Scientist: The target is a GCN5-related N-acetyltransferase from Exiguobacterium.

Its sequence, possibly a single domain, is: MELKRADQKIEAYQEGQAVGEITYSDTKGGKWIIDHTYVDPNHRNQQIGEQLVKAIVEWAREEQVKLLPLCPFAKKEFEQTPDYADVSA

The starting minibinder is: DRELLDEFLEFMEEHLSRPRSPEAHRAAYRAFKREFGPRAKRGLRIFKRILRRRHGEDFEIDD

Computed backbone of the complex, before any changes:
């Protein structure tokens, strides 16, 4: 599986097929709002959503911004992952 | 203004962090616009973008 950063999103590809994405909205105040997480229903149980959240956390660390996990999937993932506290808004 | 940003984020989290009906989200947008509108143009744009990501690009929102 390959993860690609694009304009305010990260896309997940498997064998060239889009299988998921995570998007954010930039507040221009040092915070990104994670506002949508999508995983192809045919690829559930492959931890694609978890990998997308991990990837956007890594991106936020590089950019020195904080994340507000607004979408329900990302919110649950942050609640369950103490390691993400350094980028929690 | 940091206080305005914090108020915006708190409102967003209260109203958009859980699945709700399209009608509930339209009502939340109208309330946000009424309370913050002149001071929060970027917040209004972000709010609309989120609703369209959740309900479709043709989701009608009162401006």
């Amino acid at each position: 599986m390959e993860l690609k950063r694009a304009d305010q999103k990260i896309e997940a590809y498997q064998e060239g097929q889009a299988v998921g994405e995570i998007t954010y909205s930039d507040t221009k105040g040092g915070k990104w709002i994670i506002d949508h997480t999508y995983v192809d229903p045919n690829h559930r149980n492959q931890q694609i959503g978890e990998q997308l959240v991990k990837a956007i956390v890594e991106w936020a660390r590089e950019e020195q911004v904080k994340l507000l996990p607004l979408c329900p999937f990302a919110k649950k993932e942050f609640e369950q992952t103490p390691d993400y506290a350094d980028v929690s808004a | 203004d940091r206080e305005l940003l914090d108020e915006f984020l708190e409102f967003m989290e209260e109203h958009l962090s859980r699945p709700r009906s399209p009608e509930a989200h339209r009502a939340a947008y109208r309330a946000f616009k009424r309370e913050f509108g002149p001071r929060a143009k970027r917040g209004l744009r972000i709010f609309k973008r989120i609703l369209r990501r959740r309900h479709g690009e043709d989701f009608e929102i009162d401006d």

Where does it sit?

Colleague: Across several target strands and neighbouring loops. All structures and binding effects here are inferred by computation, not observed. Binder helix 1 and the following loop cover target Ile33, Leu68 and Leu70, while binder Asp6 pairs with target Lys31. From helix 3, binder Arg53 reaches target Thr23, Tyr24 and Asp35.

Scientist: Does binding rise after p.Leu5Ile + p.Glu13Lys in the binder?

Colleague: No, predicted binding stays about flat, so the starting design remains. In helix 1, position 5 shifts from target Thr27 to Gly29, and Lys13 rests against target Leu68, which glutamate only grazed. Binder Pro19 loses target Pro72, and binder Arg53 loses its backbone hydrogen bond, so gains and losses may cancel.

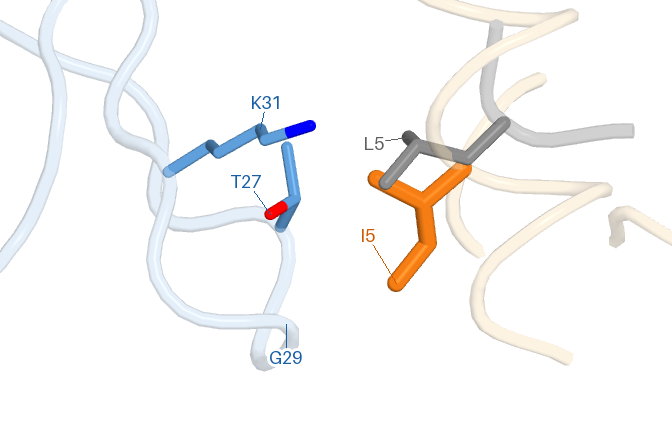
p.Leu5Ile beside target Thr27, Gly29 and Lys31, with the old side chain gray, the new one orange and target residues blue. Dashes in these pictures mark polar contacts in a single prediction; the description keeps to bonds found in a majority of the models.

Scientist: How does p.Pro19Asp + p.His25Arg + p.Lys41Arg + p.Arg42Glu alter recognition?

Colleague: Predicted recognition worsens sharply, with no reliable placement of the binder. Previously, binder Pro19 touched target Pro72 and binder Arg42 touched target Lys28; the other two had no steady contact. No single mutation can be blamed.

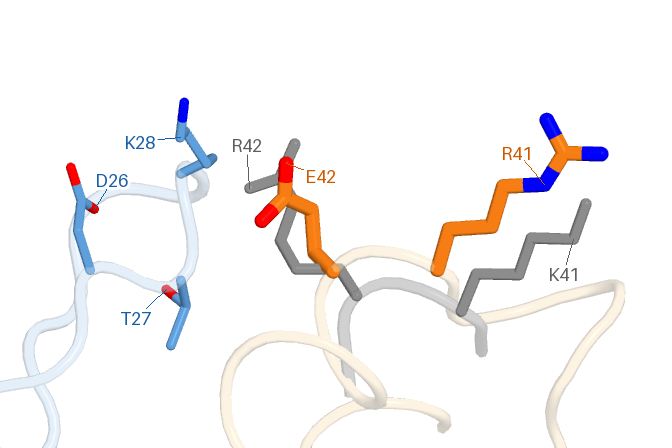
p.Arg42Glu + p.Lys41Arg, with target Asp26, Thr27 and Lys28.

Scientist: Does p.Glu10Arg + p.Arg54Trp gain or lose affinity?

Colleague: It gains predicted affinity and becomes the best design so far. In helix 3, Arg54 only brushed the target, whereas Trp54 hydrogen-bonds to the backbone of target Asp35 and lies against Leu70. Tryptophan's broad ring and NH donor plausibly suit this border between greasy and polar surface. Position 10 makes no steady contact, though it may contribute.

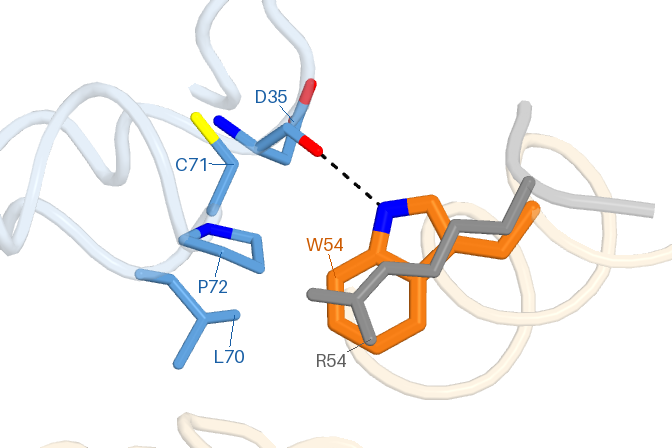
p.Arg54Trp, with target Asp35, Leu70, Cys71 and Pro72.

Scientist: Is binding better or worse with p.Arg49Lys?

Colleague: Most likely neither, by prediction, so arginine stays. This helix 3 arginine skims target Ser25, and lysine skims target Gln8, Tyr24 and Ser25. Both are long and positive, which may make them interchangeable in so light a contact.

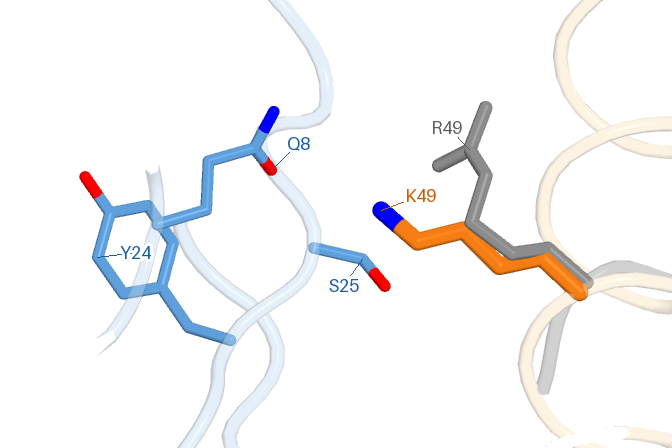
p.Arg49Lys, with target Gln8, Tyr24 and Ser25.

Scientist: Does binding rise after p.Arg2Pro + p.Arg18Glu + p.Ala40Gly + p.Arg42His?

Colleague: No, computed binding is about level, and the variant is set aside. His42 keeps arginine's contact with target Lys28 and adds a hydrogen bond to the Thr27 backbone. Perhaps offsetting that, binder Phe8 and Met12 lose target Ile33 and Leu70, respectively. The other mutated positions have no steady contacts.

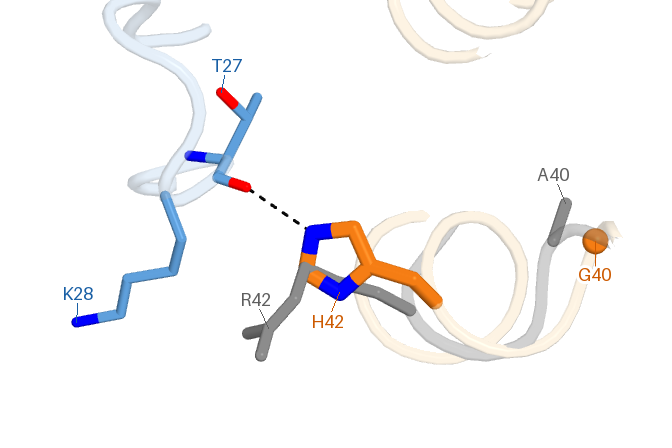
p.Arg42His + p.Ala40Gly, with target Thr27 and Lys28.

Scientist: What does p.Asp6Met do to recognition?

Colleague: Modelled recognition worsens, so Asp6 stays. Its salt bridge from helix 1 to target Lys31 gives way to a glancing touch, and binder Leu5 and Met12 lose packing too. This lone mutation suggests that the negative charge helps seat the helix.

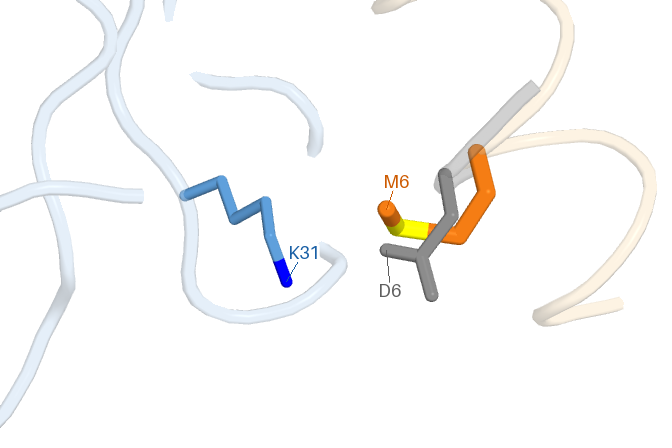
p.Asp6Met, with target Lys31.

Scientist: Does p.Leu9Pro + p.Arg42Asp gain or lose affinity against the best design so far?

Colleague: It loses a great deal of predicted affinity. Binder Leu9 nestles among target Lys31, Ile33 and Leu68, a patch proline hardly reaches, and Asp42 gives up target Lys28. Proline lacks a backbone NH and may also distort helix 1.

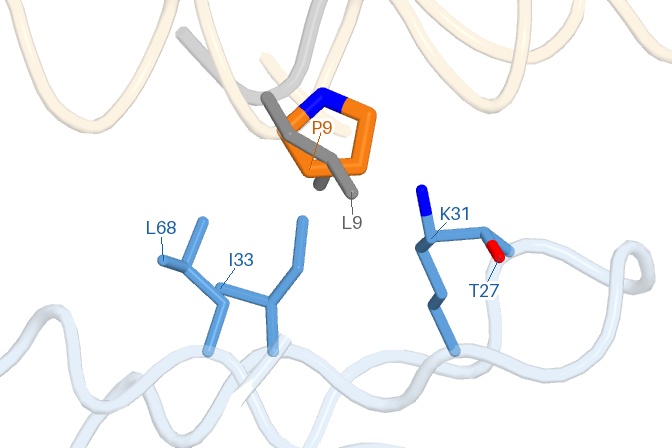
p.Leu9Pro, with target Thr27, Lys31, Ile33 and Leu68.

Scientist: Is binding better or worse with p.Asp6Trp + p.Leu9Trp + p.Met12Tyr + p.Arg49Ser?

Colleague: Far worse, most likely, as the prediction finds no convincing bound arrangement. The charge that paired with target Lys31 is gone, and three bulky aromatics may crowd the helix face that covered target Ile33, Leu68 and Leu70. Their separate effects are unknown.

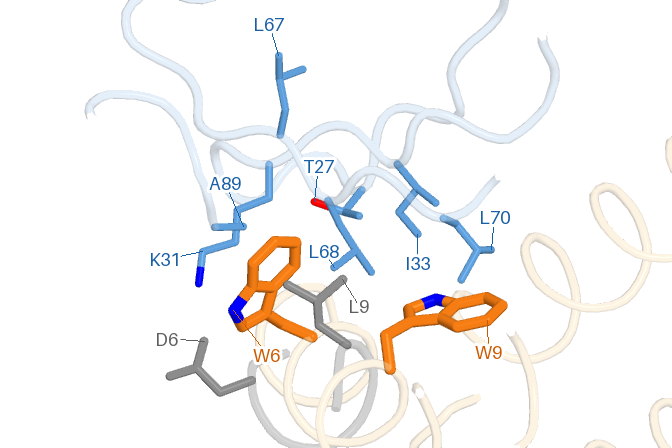
p.Asp6Trp + p.Leu9Trp laid onto the earlier design's pose, with target residues including Lys31, Ile33, Leu68 and Leu70.

Scientist: Does binding rise after p.Arg2Asp + p.Leu16Lys?

Colleague: No, predicted binding falls steeply, and the binder's position becomes uncertain. Its loop residue Leu16 lay against target Leu70, while its Arg2 had no steady partner. Putting a charge against that hydrophobic surface is the likelier culprit, though it isn't isolated.

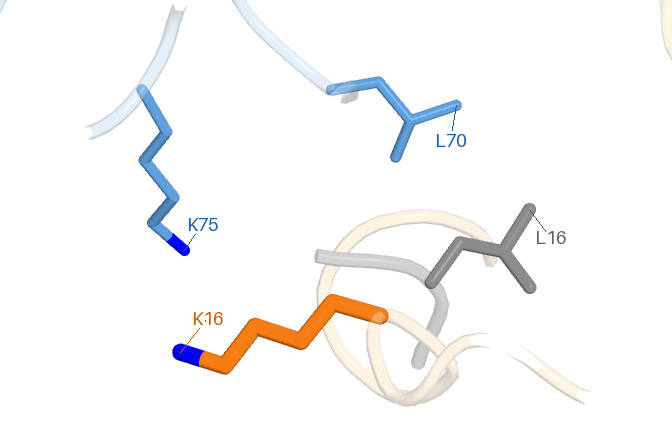
p.Leu16Lys, with target Leu70 and Lys75.

Scientist: How does p.Asp6Pro + p.Glu13Ile + p.Leu16Ile + p.Arg49Lys alter recognition?

Colleague: Recognition is predicted to worsen greatly. The isoleucines keep the contacts with target Leu68 and Leu70, and Lys49 hydrogen-bonds to target Gln8. But Pro6 removes the salt bridge to target Lys31 and may bend helix 1, which probably outweighs those contacts.

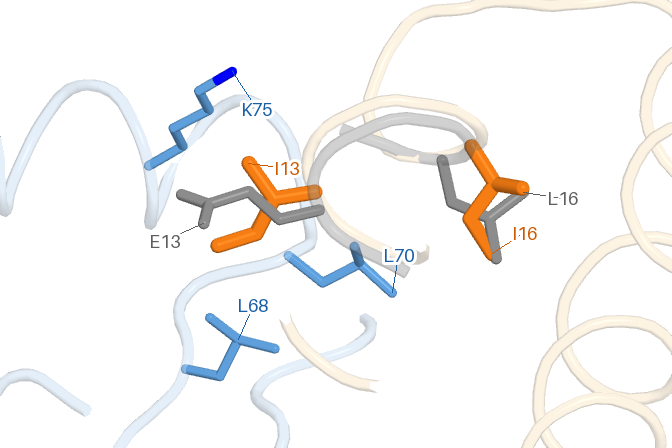
p.Glu13Ile + p.Leu16Ile, with target Leu68, Leu70 and Lys75.

Scientist: Does p.Met12Phe + p.Arg18Glu + p.Pro19Asp + p.Arg42Asn gain or lose affinity?

Colleague: It gains computed affinity, and all four are carried forward. Position 12 moves from target Leu70 to Ile33, where its hydrophobic ring takes over from binder Phe8. In the loop, Glu18 gains a hydrogen bond to target His36, while Asp19 has no steady partner. Asn42 gives up target Lys28, but binder Arg45, Arg49 and Ile50 engage the target's Thr27 backbone, Ser25 and Ile33, respectively. Credit can't be divided, and Glu18 appeared earlier without that bond, so context seems to matter.

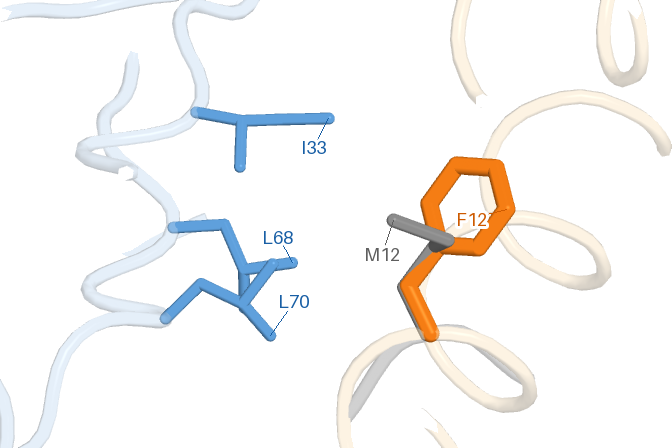
p.Met12Phe, with target Ile33, Leu68 and Leu70.

Scientist: Is binding better or worse with p.Leu9Ile + p.Arg45Glu?

Colleague: Much worse, the prediction says. Ile9 keeps target Lys31 and Ile33 but misses Leu68, perhaps because it branches closer to the backbone. Glu45 loses arginine's hydrogen bond to target Thr27, and binder Arg49 releases target Gln8 and Ser25. Either helix could account for the drop.

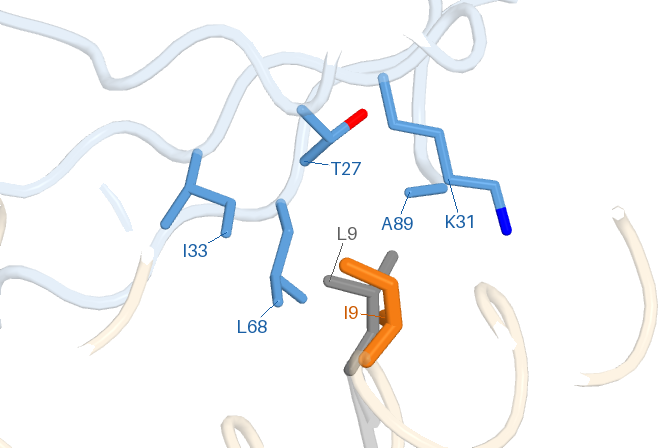
p.Leu9Ile, with target residues including Lys31, Ile33 and Leu68.

Scientist: Does binding rise after p.Glu18Arg + p.Arg45Ser?

Colleague: No, modelled binding falls a long way. Arg18 loses the hydrogen bond to target His36, and Ser45, probably too short, loses the one to the target's Thr27 backbone. A new contact between binder Arg20 and target Pro72 apparently can't compensate.

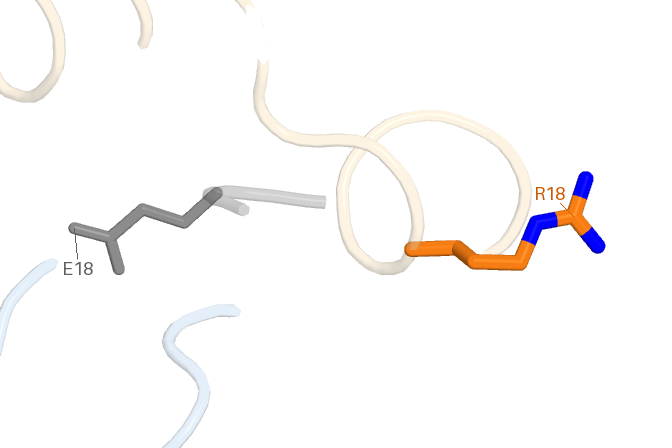
p.Glu18Arg, with the old binder laid onto the new pose and no target residue close enough to draw.

Scientist: How does p.Asp1Ser change recognition?

Colleague: Predicted recognition improves, making this the best design so far. Neither residue at the binder's N-terminus touches the target steadily, so the contacts don't explain the gain.

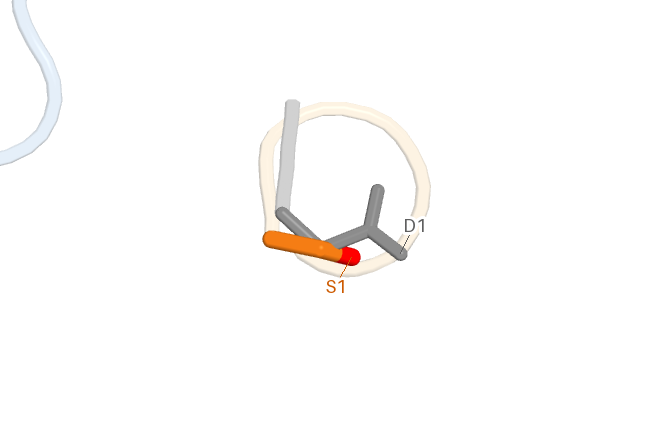
p.Asp1Ser, with no target residue close enough to draw.

Scientist: Does p.Phe8Ile gain or lose affinity?

Colleague: It loses predicted affinity. Neither side chain holds a target contact in this design, yet binder Arg45 and Arg49 lose theirs, with binder Asn42 taking over the bond to target Thr27. Phe8 may help position helix 3 from its place in helix 1.

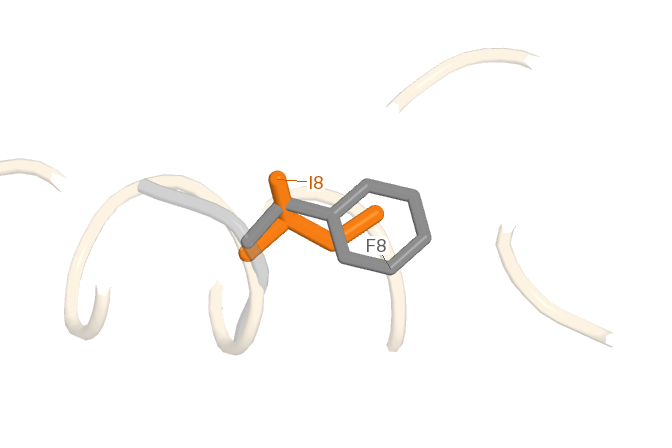
p.Phe8Ile, with no target residue in drawing range.

Scientist: Is binding better or worse with p.Glu13Gln + p.Arg45Leu + p.Ile46Val + p.Arg53Ala?

Colleague: Far worse is the expectation, with no dependable docking. Alanine cannot reproduce Arg53's salt bridge to target Asp35 or its hydrogen bonds to target Thr23 and the Tyr24 backbone. Binder positions 45 and 46 both met target Thr27, so the damage may be spread along helix 3.

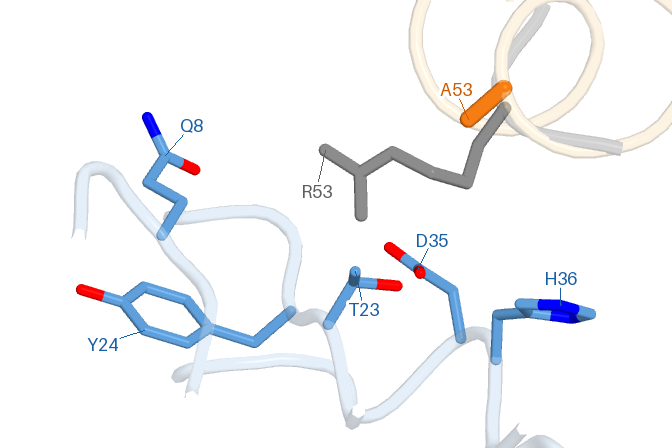
p.Arg53Ala laid onto the earlier design's pose, with target residues including Thr23, Tyr24 and Asp35.

Scientist: Does binding rise after p.Glu13Val + p.Glu18Ala + p.Asn42Glu + p.Arg53Asn?

Colleague: No, predicted binding falls. Asn53 still touches target Thr23 and hydrogen-bonds to Asp35, but being neutral it forms no salt bridge. Ala18 loses target His36, and binder Leu5 and Leu16 lose packing, while Val13 keeps target Leu68. The missing polar links plausibly contribute.

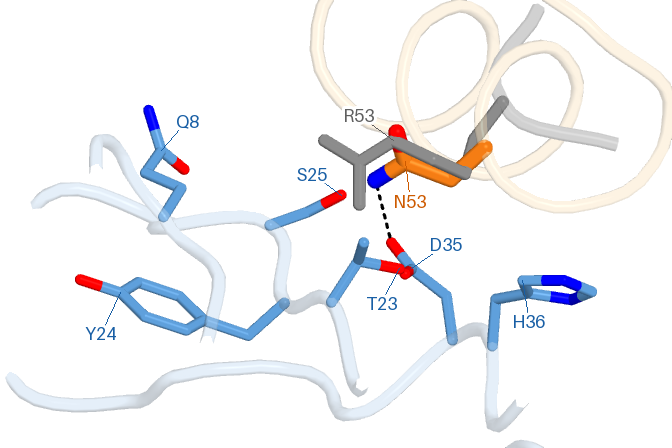
p.Arg53Asn, with target residues including Thr23, Tyr24, Asp35 and His36.

Scientist: How does p.Phe12Leu + p.Glu13Gln alter recognition?

Colleague: Computed recognition worsens. Gln13 still rests on target Leu68, but Leu12 only grazes target Ile33, suggesting that the larger ring fills this space better. Binder Leu16 and Arg45 also lose their contacts.

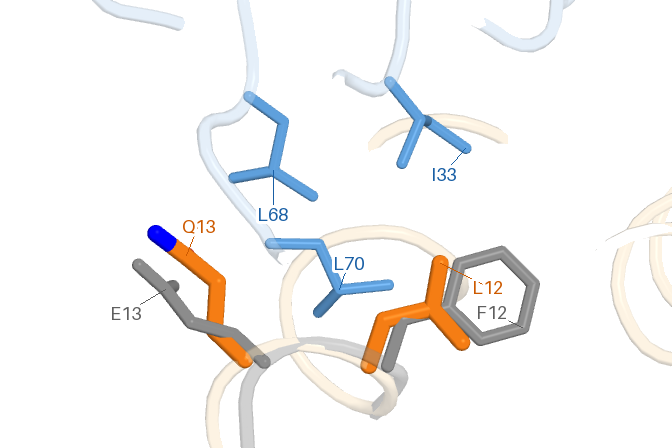
p.Phe12Leu + p.Glu13Gln, with target Ile33, Leu68 and Leu70.

Scientist: Does p.Phe8Ile + p.Lys41Arg gain or lose affinity?

Colleague: It loses modelled affinity. Neither position contacts the target steadily, but the bond to target Thr27 again passes from binder Arg45 to Asn42. That echoes p.Phe8Ile alone and supports an indirect role for the ring.

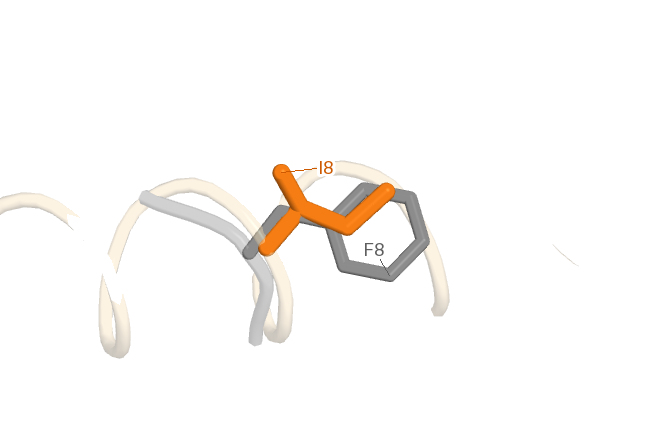
p.Phe8Ile, with no target residue near enough to show.

Scientist: Which design is best overall?

Colleague: The one carrying p.Asp1Ser + p.Glu10Arg + p.Met12Phe + p.Arg18Glu + p.Pro19Asp + p.Arg42Asn + p.Arg54Trp. It is predicted to bind far better than the start, with a confidently modelled interface.

Its sequence is: SRELLDEFLRFFEEHLSEDRSPEAHRAAYRAFKREFGPRAKNGLRIFKRILRRWHGEDFEIDD

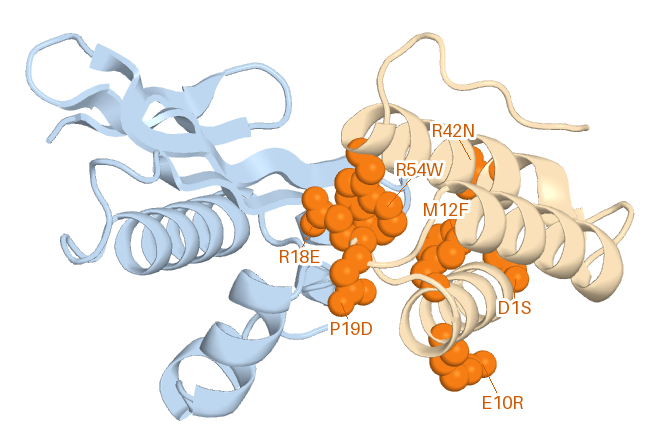
The final complex, with the target pale blue, the binder pale orange and side chains that differ from the start as orange spheres.

Scientist: What does this target want from a binder?

Colleague: The predictions favor a hydrophobic centre ringed by polar links. Binder Leu9, Phe12, Leu16, Ile50 and Trp54 cover target Ile33, Leu68 and Leu70, with the tryptophan also bonding to the target backbone. Binder Leu5 and Ile46 add packing at target Thr27.

Around that centre, they favor acidic side chains at binder positions 6 and 18, facing target Lys31 and His36. Helix 3 is best served by long hydrogen-bond donors: Arg45 for target Thr27, Arg49 for target Gln8, and Arg53 for target Thr23, Tyr24 and Asp35. Lysine seems tolerable at binder position 49, and binder Phe8 is worth keeping even without a direct contact.

They argue against prolines within helix 1's contact face, several bulky aromatics added there together, a charge at binder position 16, and shortening Arg45 or Arg53. Those warnings come from combined mutations, so they are less certain than the case for keeping binder Asp6 and Phe8.